# A nanobody against the active-site face of a thioredoxin

The surface in question surrounds the Trp-Cys-Gly-Pro-Cys motif of a thioredoxin from Opitutaceae. It combines that active-site motif with neighbouring loops and a short helix, and offers a mix of greasy, polar and charged groups. The binder is a nanobody (VHH), which the prediction cannot at first place on the target with any confidence. All structures and binding effects here come from a prediction model, not from laboratory tests.

Target: MESTSSLVSHATVADFASVALDASADRLVLVDFWAGWCGPCKAMSPVLDEIASTHPDTVKVVKVDVDSEQKLALDHGIRALPTLLLIKDRAVVKQLVGLQSAAAISEAVAAA

Starting nanobody: EVQLVESGGGLVQAGGSLRLSCVASGIDISDGIIAWYRQPPGNERDWVATIHGFLTAYADSVKGRFTVSRDNAKNTLYLQMNSLEPEDTATYYCWDNDHDIWGQGTLVTVSS

Predicted starting complex, target first:
């Protein structure tokens, strides 16, 4: 799914406000905190790719590599990986900790 | 000499708790990737949990029941195990990714 990877944005501390918070005015933003040493993070990646490709007008996926962006993870209280934050109108409305199924993520998205 | 020494294993009833320790000597584990693995009797060694800095990740089978932590002043890794089940019976090992060093293991037996 070549288009899926181009629809997934990656954030740093420098651009997080723009790519995640500002964007959350128009779409529900799913922020995925992950690391290369995190097996469950890798398992969740295809689920997030599918969501990005299926709902491009209503959902945006933003990924944060916490090895590169430790301050960003700390500022959002992230302690366990993976963690998925759902952001709407610049506010965190839901936090999902650990590996999540497509159904669990879809339910959380619908309820936001 | 470089070594990791696990302790805290023992016999515990199902539903009980144990706290394992892994003391590092000859290396500094404070900023590296360090993990707990376990080997059930007659089985392969399975990943349990990893810590890198303040960030953690857990295998699905232990999520919500086990907590990994690190005391950098004591150069010690911990695994708090709650709500233990007979399936948690295993020899538990700590592993330092950066130096590829394993401890000798500590046996945990959970009786039903």

Residues are numbered sequentially along each chain, not by an antibody scheme. Every swap is in the binder, and each trial is built on and compared with the best design so far.

## The tip of CDR2

Trial 1 is F54I, and its predicted effect on binding is detrimental. The swap trades an aromatic ring in CDR2 for a branched aliphatic side chain. Neither version settles reliably on the target, so there are no contacts to explain the loss, and the starting design stays.

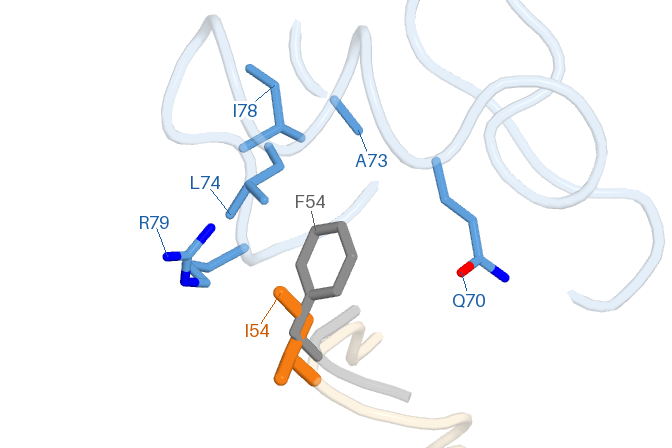
F54I near target Gln70, Ala73, Leu74, Ile78 and Arg79, with the old side chain gray, the new one orange and target residues blue. Throughout, dashed lines are the polar contacts of just the one model drawn; the description keeps to bonds found in a majority of the models.

Trial 2 moves one residue along with L55P, and this variant is predicted to lose affinity. Proline restricts the backbone and offers less hydrophobic reach than leucine. Either could matter, but with no dependable pose before or after, the cause remains open.

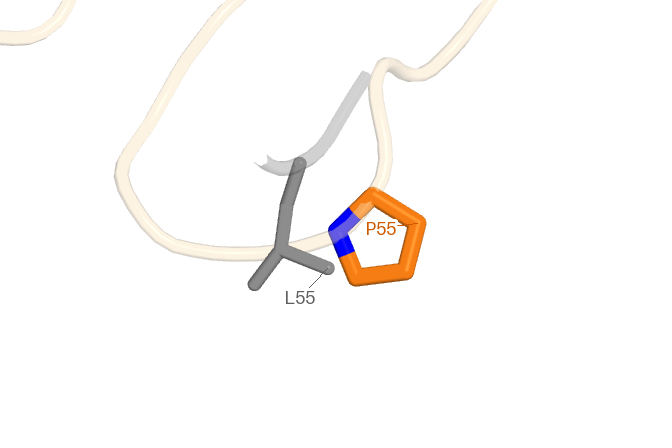
L55P, with the old binder laid onto the new pose and no target residue close enough to be drawn.

In trial 3, with L55F, the modelled association is far stronger than in the starting design. A well-defined complex appears, with binder Phe55 nestled among target Trp37, Val66, Gln70, Ala73, Leu74, Ile78, Arg79 and Leu81. This is a largely hydrophobic pocket, and a broad, rigid ring probably fills it in a way leucine cannot. L55F is carried forward.

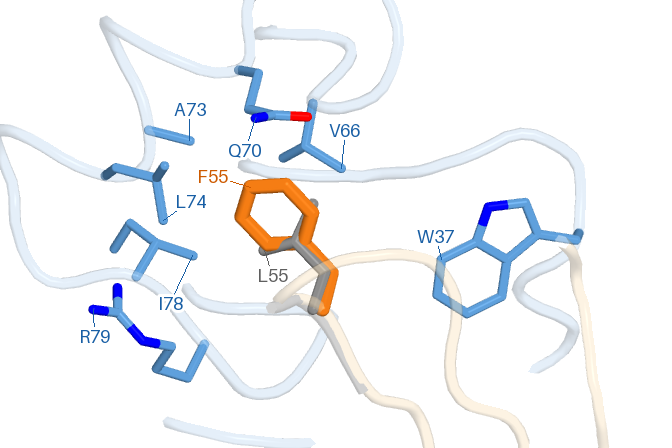
L55F among target Trp37, Val66, Gln70, Ala73, Leu74, Ile78 and Arg79.

## CDR2 along the target's loops

Should the binder carry I33T+H52P+F55L, as in trial 4, its affinity is expected to fall sharply. Before the swaps, binder Ile33 in CDR1 and His52 both lean on target Trp37, and His52 also hydrogen-bonds to Trp37 and Asp67. Afterwards the pose is uncertain. Returning to Leu55 could be enough to do that, though this trial cannot separate the three changes.

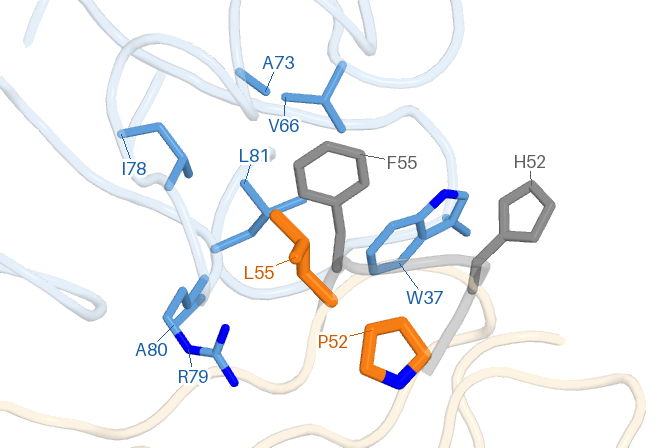
F55L and H52P near target Trp37, Val66, Ile78, Arg79 and Leu81.

Against the best design so far, the F54W variant of trial 5 ranks far lower for predicted binding. Binder Phe54 rests on target Gln70 and Leu74 at the pocket's rim, and with tryptophan the model no longer finds a convincing complex. Perhaps the large, rigid indole is hard to accommodate without disturbing binder Phe55 next door.

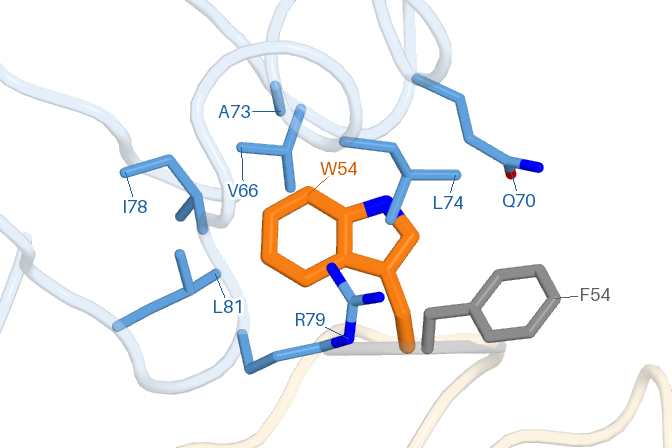
F54W near target Gln70, Ala73, Leu74 and Arg79, with the variant laid onto the earlier design's pose.

Trial 6 is F55Q, and the computed effect on binding is strongly detrimental. The ring that sat between target Trp37, Val66, Leu74 and Leu81 gives way to a flexible amide, and the defined pose goes with it. Burying an amide costs its hydrogen bonds to water, which such a greasy pocket is unlikely to repay.

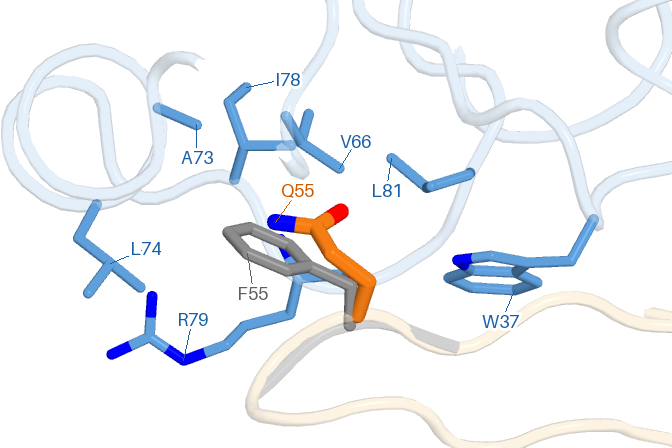
F55Q near target Trp37, Val66, Leu74, Ile78 and Leu81, overlaid on the earlier design's pose.

The H52P+T56L+Y58I variant in trial 7 loses much of its predicted affinity. Binder Thr56 had been making backbone-to-backbone hydrogen bonds with target Arg79 and Leu81, while binder Tyr58 only grazed target Pro40, Ala80 and Leu81. The variant has no reliable placement. Proline cannot supply the hydrogen bonds of binder His52 and may reshape the loop, but no single swap can be blamed.

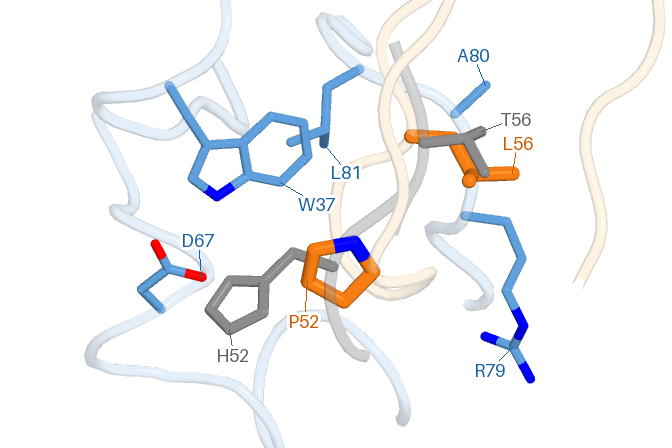
H52P and T56L near target Trp37, Asp67, Arg79 and Leu81, overlaid on the earlier design's pose.

With F54H+F55G+T56K in trial 8, the modelled association is much weaker than in the best design so far. These swaps rewrite the rim contact, the pocket residue and the backbone-pairing residue at once, and the complex becomes uncertain. Glycine would leave the pocket empty, which makes it the natural suspect, although it is not tested alone.

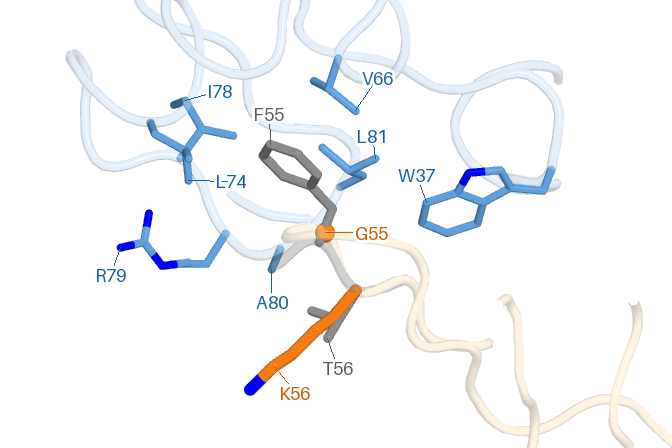
F55G and T56K near target Trp37, Val66, Leu74, Arg79 and Leu81, overlaid on the earlier design's pose.

Give the binder F54L+F55W+T56V, as trial 9 does, and its affinity is expected to drop steeply. Here the pose survives. Binder Trp55 touches the same pocket residues as phenylalanine and adds a hydrogen bond to the backbone of target Ile78. Binder Val56 keeps the backbone pairing, and Leu54 holds on to target Leu74 but loses Gln70. The contacts do not explain so large a loss. An oversized indole is one possibility, and an extra hydrogen bond is evidently no guarantee of a better design.

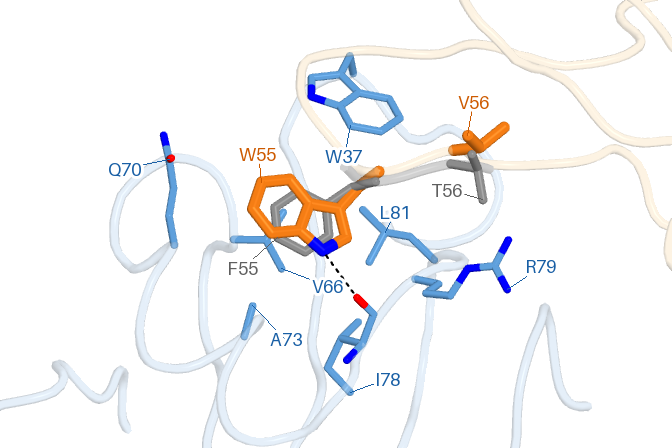
F55W and T56V with target Trp37, Val66, Ile78, Arg79 and Leu81.

## Around target Trp37

Set beside the best design so far, the T50L variant of trial 10 ranks far lower for computed binding. Binder Thr50 lies against target Trp37, and with leucine there the model cannot dock the nanobody convincingly. A greasier residue might seem to suit a tryptophan, but the space probably has no room for the longer side chain.

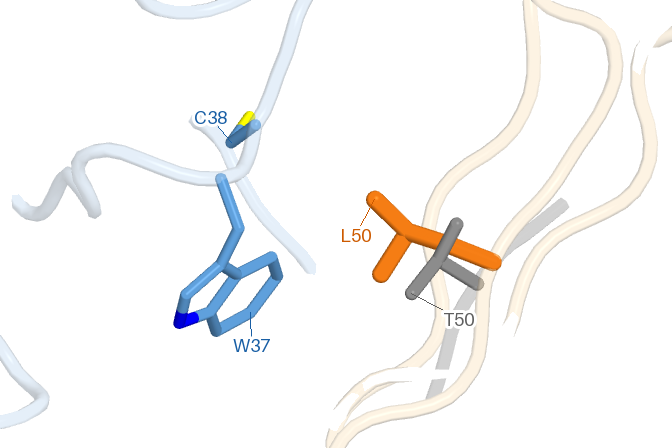
T50L beside target Trp37 and Cys38.

Trial 11 is H52K, and its predicted effect on binding is favorable. Binder His52 had hydrogen-bonded to target Trp37 and Asp67. Lysine gives up those bonds, still lies against Trp37, and forms a salt bridge with Asp67. It seems to suit both neighbours, offering a hydrocarbon stem to the indole and a positive tip to the carboxylate. H52K joins L55F in the best design so far.

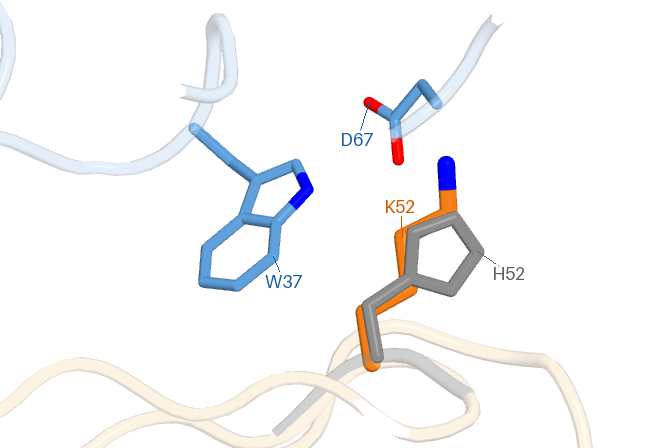
H52K with target Trp37 and Asp67.

The I33L+I34M+N97K variant in trial 12 gains predicted affinity. Binder Leu33 contacts target Trp37 just as isoleucine did, while binder positions 34 in CDR1 and 97 in CDR3 have no persistent contact with the target before or after. The gain could reflect a snugger fit or an indirect effect on the loops, but the contacts do not say which swap is responsible. All three are carried forward.

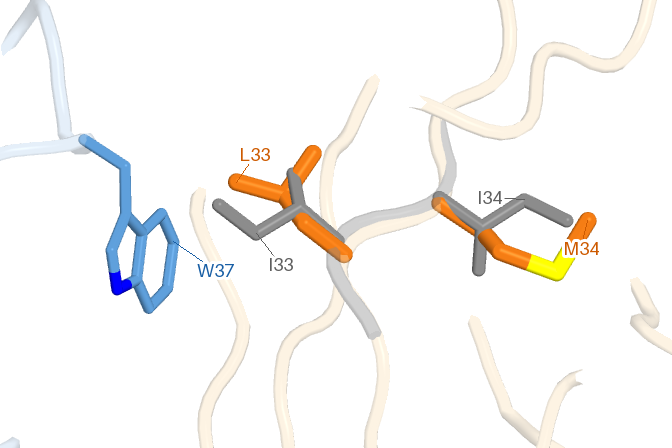
I33L and I34M, with target Trp37.

## The pocket and its rim

In trial 13, with F55K, the computed association is far weaker than in the best design so far. The pocket contacts of binder Phe55 are lost along with any trustworthy pose. The lysine that suits binder position 52 would here have to bury its charge among hydrophobic side chains, without the ring shape this pocket appears to prefer.

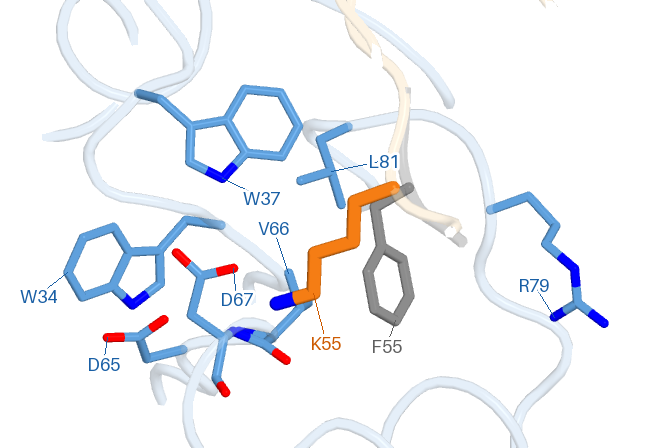
F55K near target Trp37, Val66, Asp67, Arg79 and Leu81, overlaid on the earlier design's pose.

Should the binder carry F54D, as in trial 14, its predicted affinity holds about steady. Aspartate still touches target Leu74 but no longer reaches Gln70. That a small acid can stand in for phenylalanine suggests that this rim position is partly exposed and gains little from the ring. With no clear advantage, the swap is not kept.

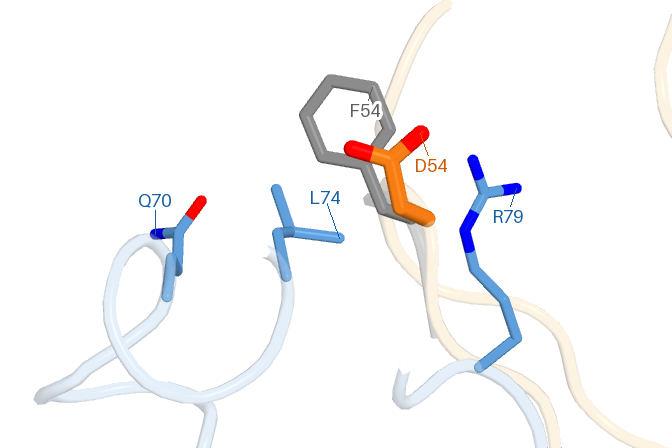
F54D near target Gln70, Leu74 and Arg79.

## Beside target Asp67 and the active site

Compared with the best design so far, the K52E variant of trial 15 ranks much lower for modelled binding. Glutamate keeps the contact with target Trp37 and hydrogen-bonds to it, and binder Asp60 picks up a contact with target Leu99. However, the salt bridge to target Asp67 is replaced by two negative charges close together, which most likely outweighs those additions.

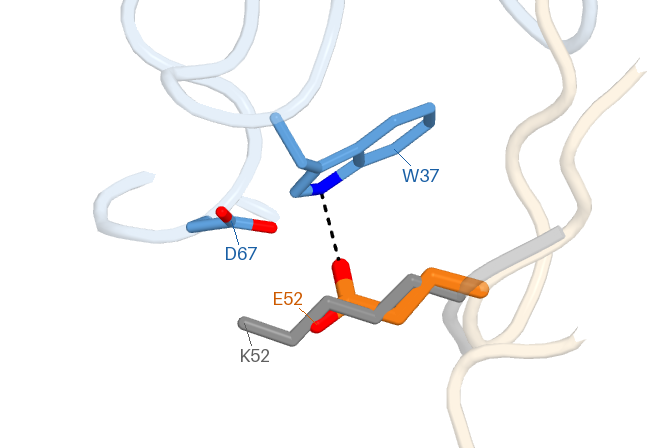
K52E with target Trp37 and Asp67.

Trial 16 is L33T+K52D+F54L, and the predicted effect on binding is severely detrimental. Binder Thr33 loses the hold that leucine had on target Trp37, and binder Leu54 keeps only target Leu74. Binder Asp52 contacts and hydrogen-bonds to Trp37 but again sets an acid beside target Asp67. A new contact between binder Ala57 and Trp37 does not rescue the design. The repulsion echoes trial 15, though the other swaps may share the cost.

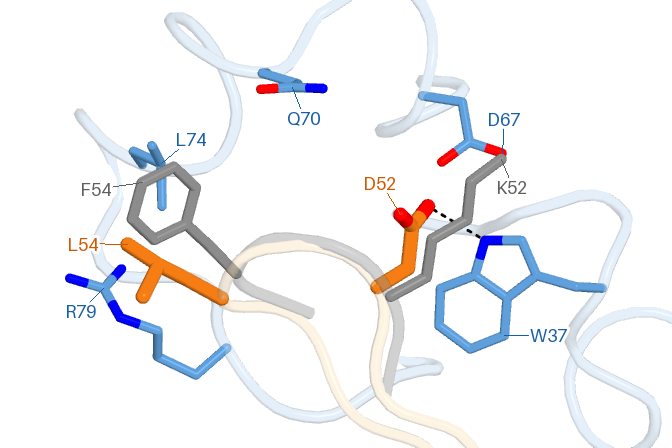
K52D and F54L with target Trp37, Asp67, Gln70, Leu74 and Arg79.

The A57L variant in trial 17 is predicted to lose a great deal of affinity. Binder Ala57 sits against target Cys38, and leucine extends that contact to Pro40. Meanwhile the binder's framework loses its grip: Trp47 leaves target Pro40, and Lys63 loses its hydrogen bond to the backbone of target Leu99. The larger side chain seems to act as a wedge, levering the framework away.

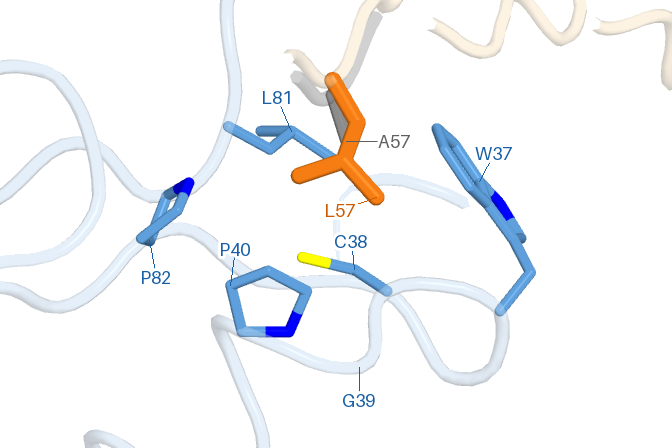
A57L with target Trp37, Cys38, Gly39, Pro40, Leu81 and Pro82.

## The rim at target Leu74

With F54R in trial 18, the modelled association is about as strong as in the best design so far. Arginine keeps the contact with target Leu74, loses Gln70, and brings a positive charge near target Arg79 at no evident net cost. Since aspartate is also tolerated, charge seems to matter little at this position. Binder Phe54 stays.

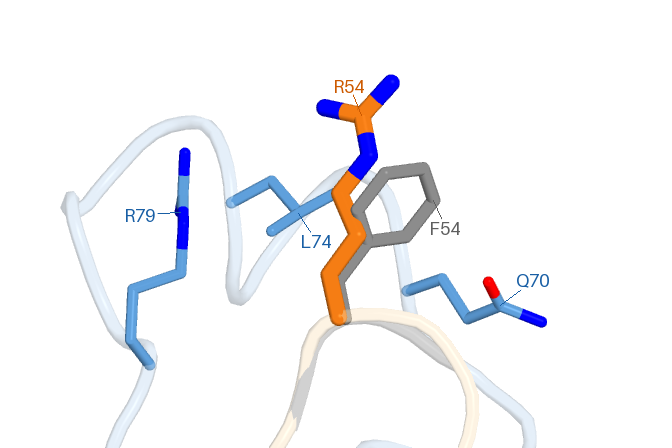
F54R near target Gln70, Leu74 and Arg79.

## What this target wants

The best design overall comes from trial 12 and carries I33L+I34M+H52K+L55F+N97K. It has a confidently modelled interface and is predicted to bind far better than the starting nanobody.

Final nanobody: EVQLVESGGGLVQAGGSLRLSCVASGIDISDGLMAWYRQPPGNERDWVATIKGFFTAYADSVKGRFTVSRDNAKNTLYLQMNSLEPEDTATYYCWDKDHDIWGQGTLVTVSS

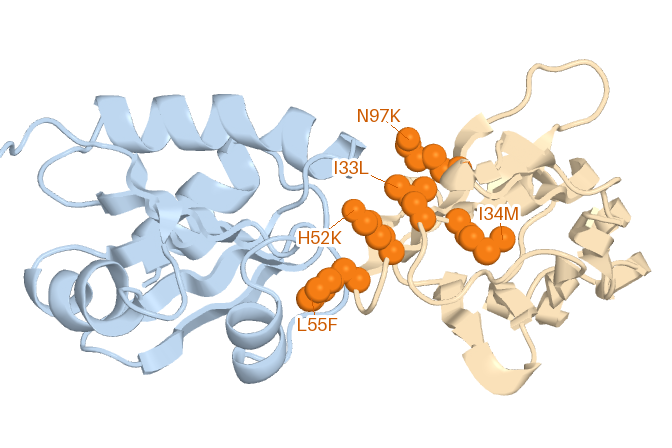
The whole final complex, with the target pale blue, the binder pale orange and the side chains that differ from the start shown as orange spheres.

Above all, the predictions favor phenylalanine at binder position 55, filling the pocket lined by target Trp37, Val66, Leu74, Ile78 and Leu81. Leucine, glutamine and lysine are poor substitutes, and tryptophan appears only in a combination that fares badly. Next comes lysine at binder position 52, lying along target Trp37 and pairing with Asp67. Acids are best avoided there.

Around these anchors, the predictions favor a close fit. Binder Leu33 and Thr50 flank target Trp37, the backbone of binder Thr56 pairs with target Arg79 and Leu81, and binder Ala57 meets target Cys38. Positions 50 and 57 should stay small, since leucine is costly at both. At 57 it also breaks the framework contacts of binder Trp47 and Lys63 with target Pro40 and Leu99. Binder position 54 is more forgiving and accepts phenylalanine, aspartate or arginine, although tryptophan fares badly there and isoleucine sets back the starting design.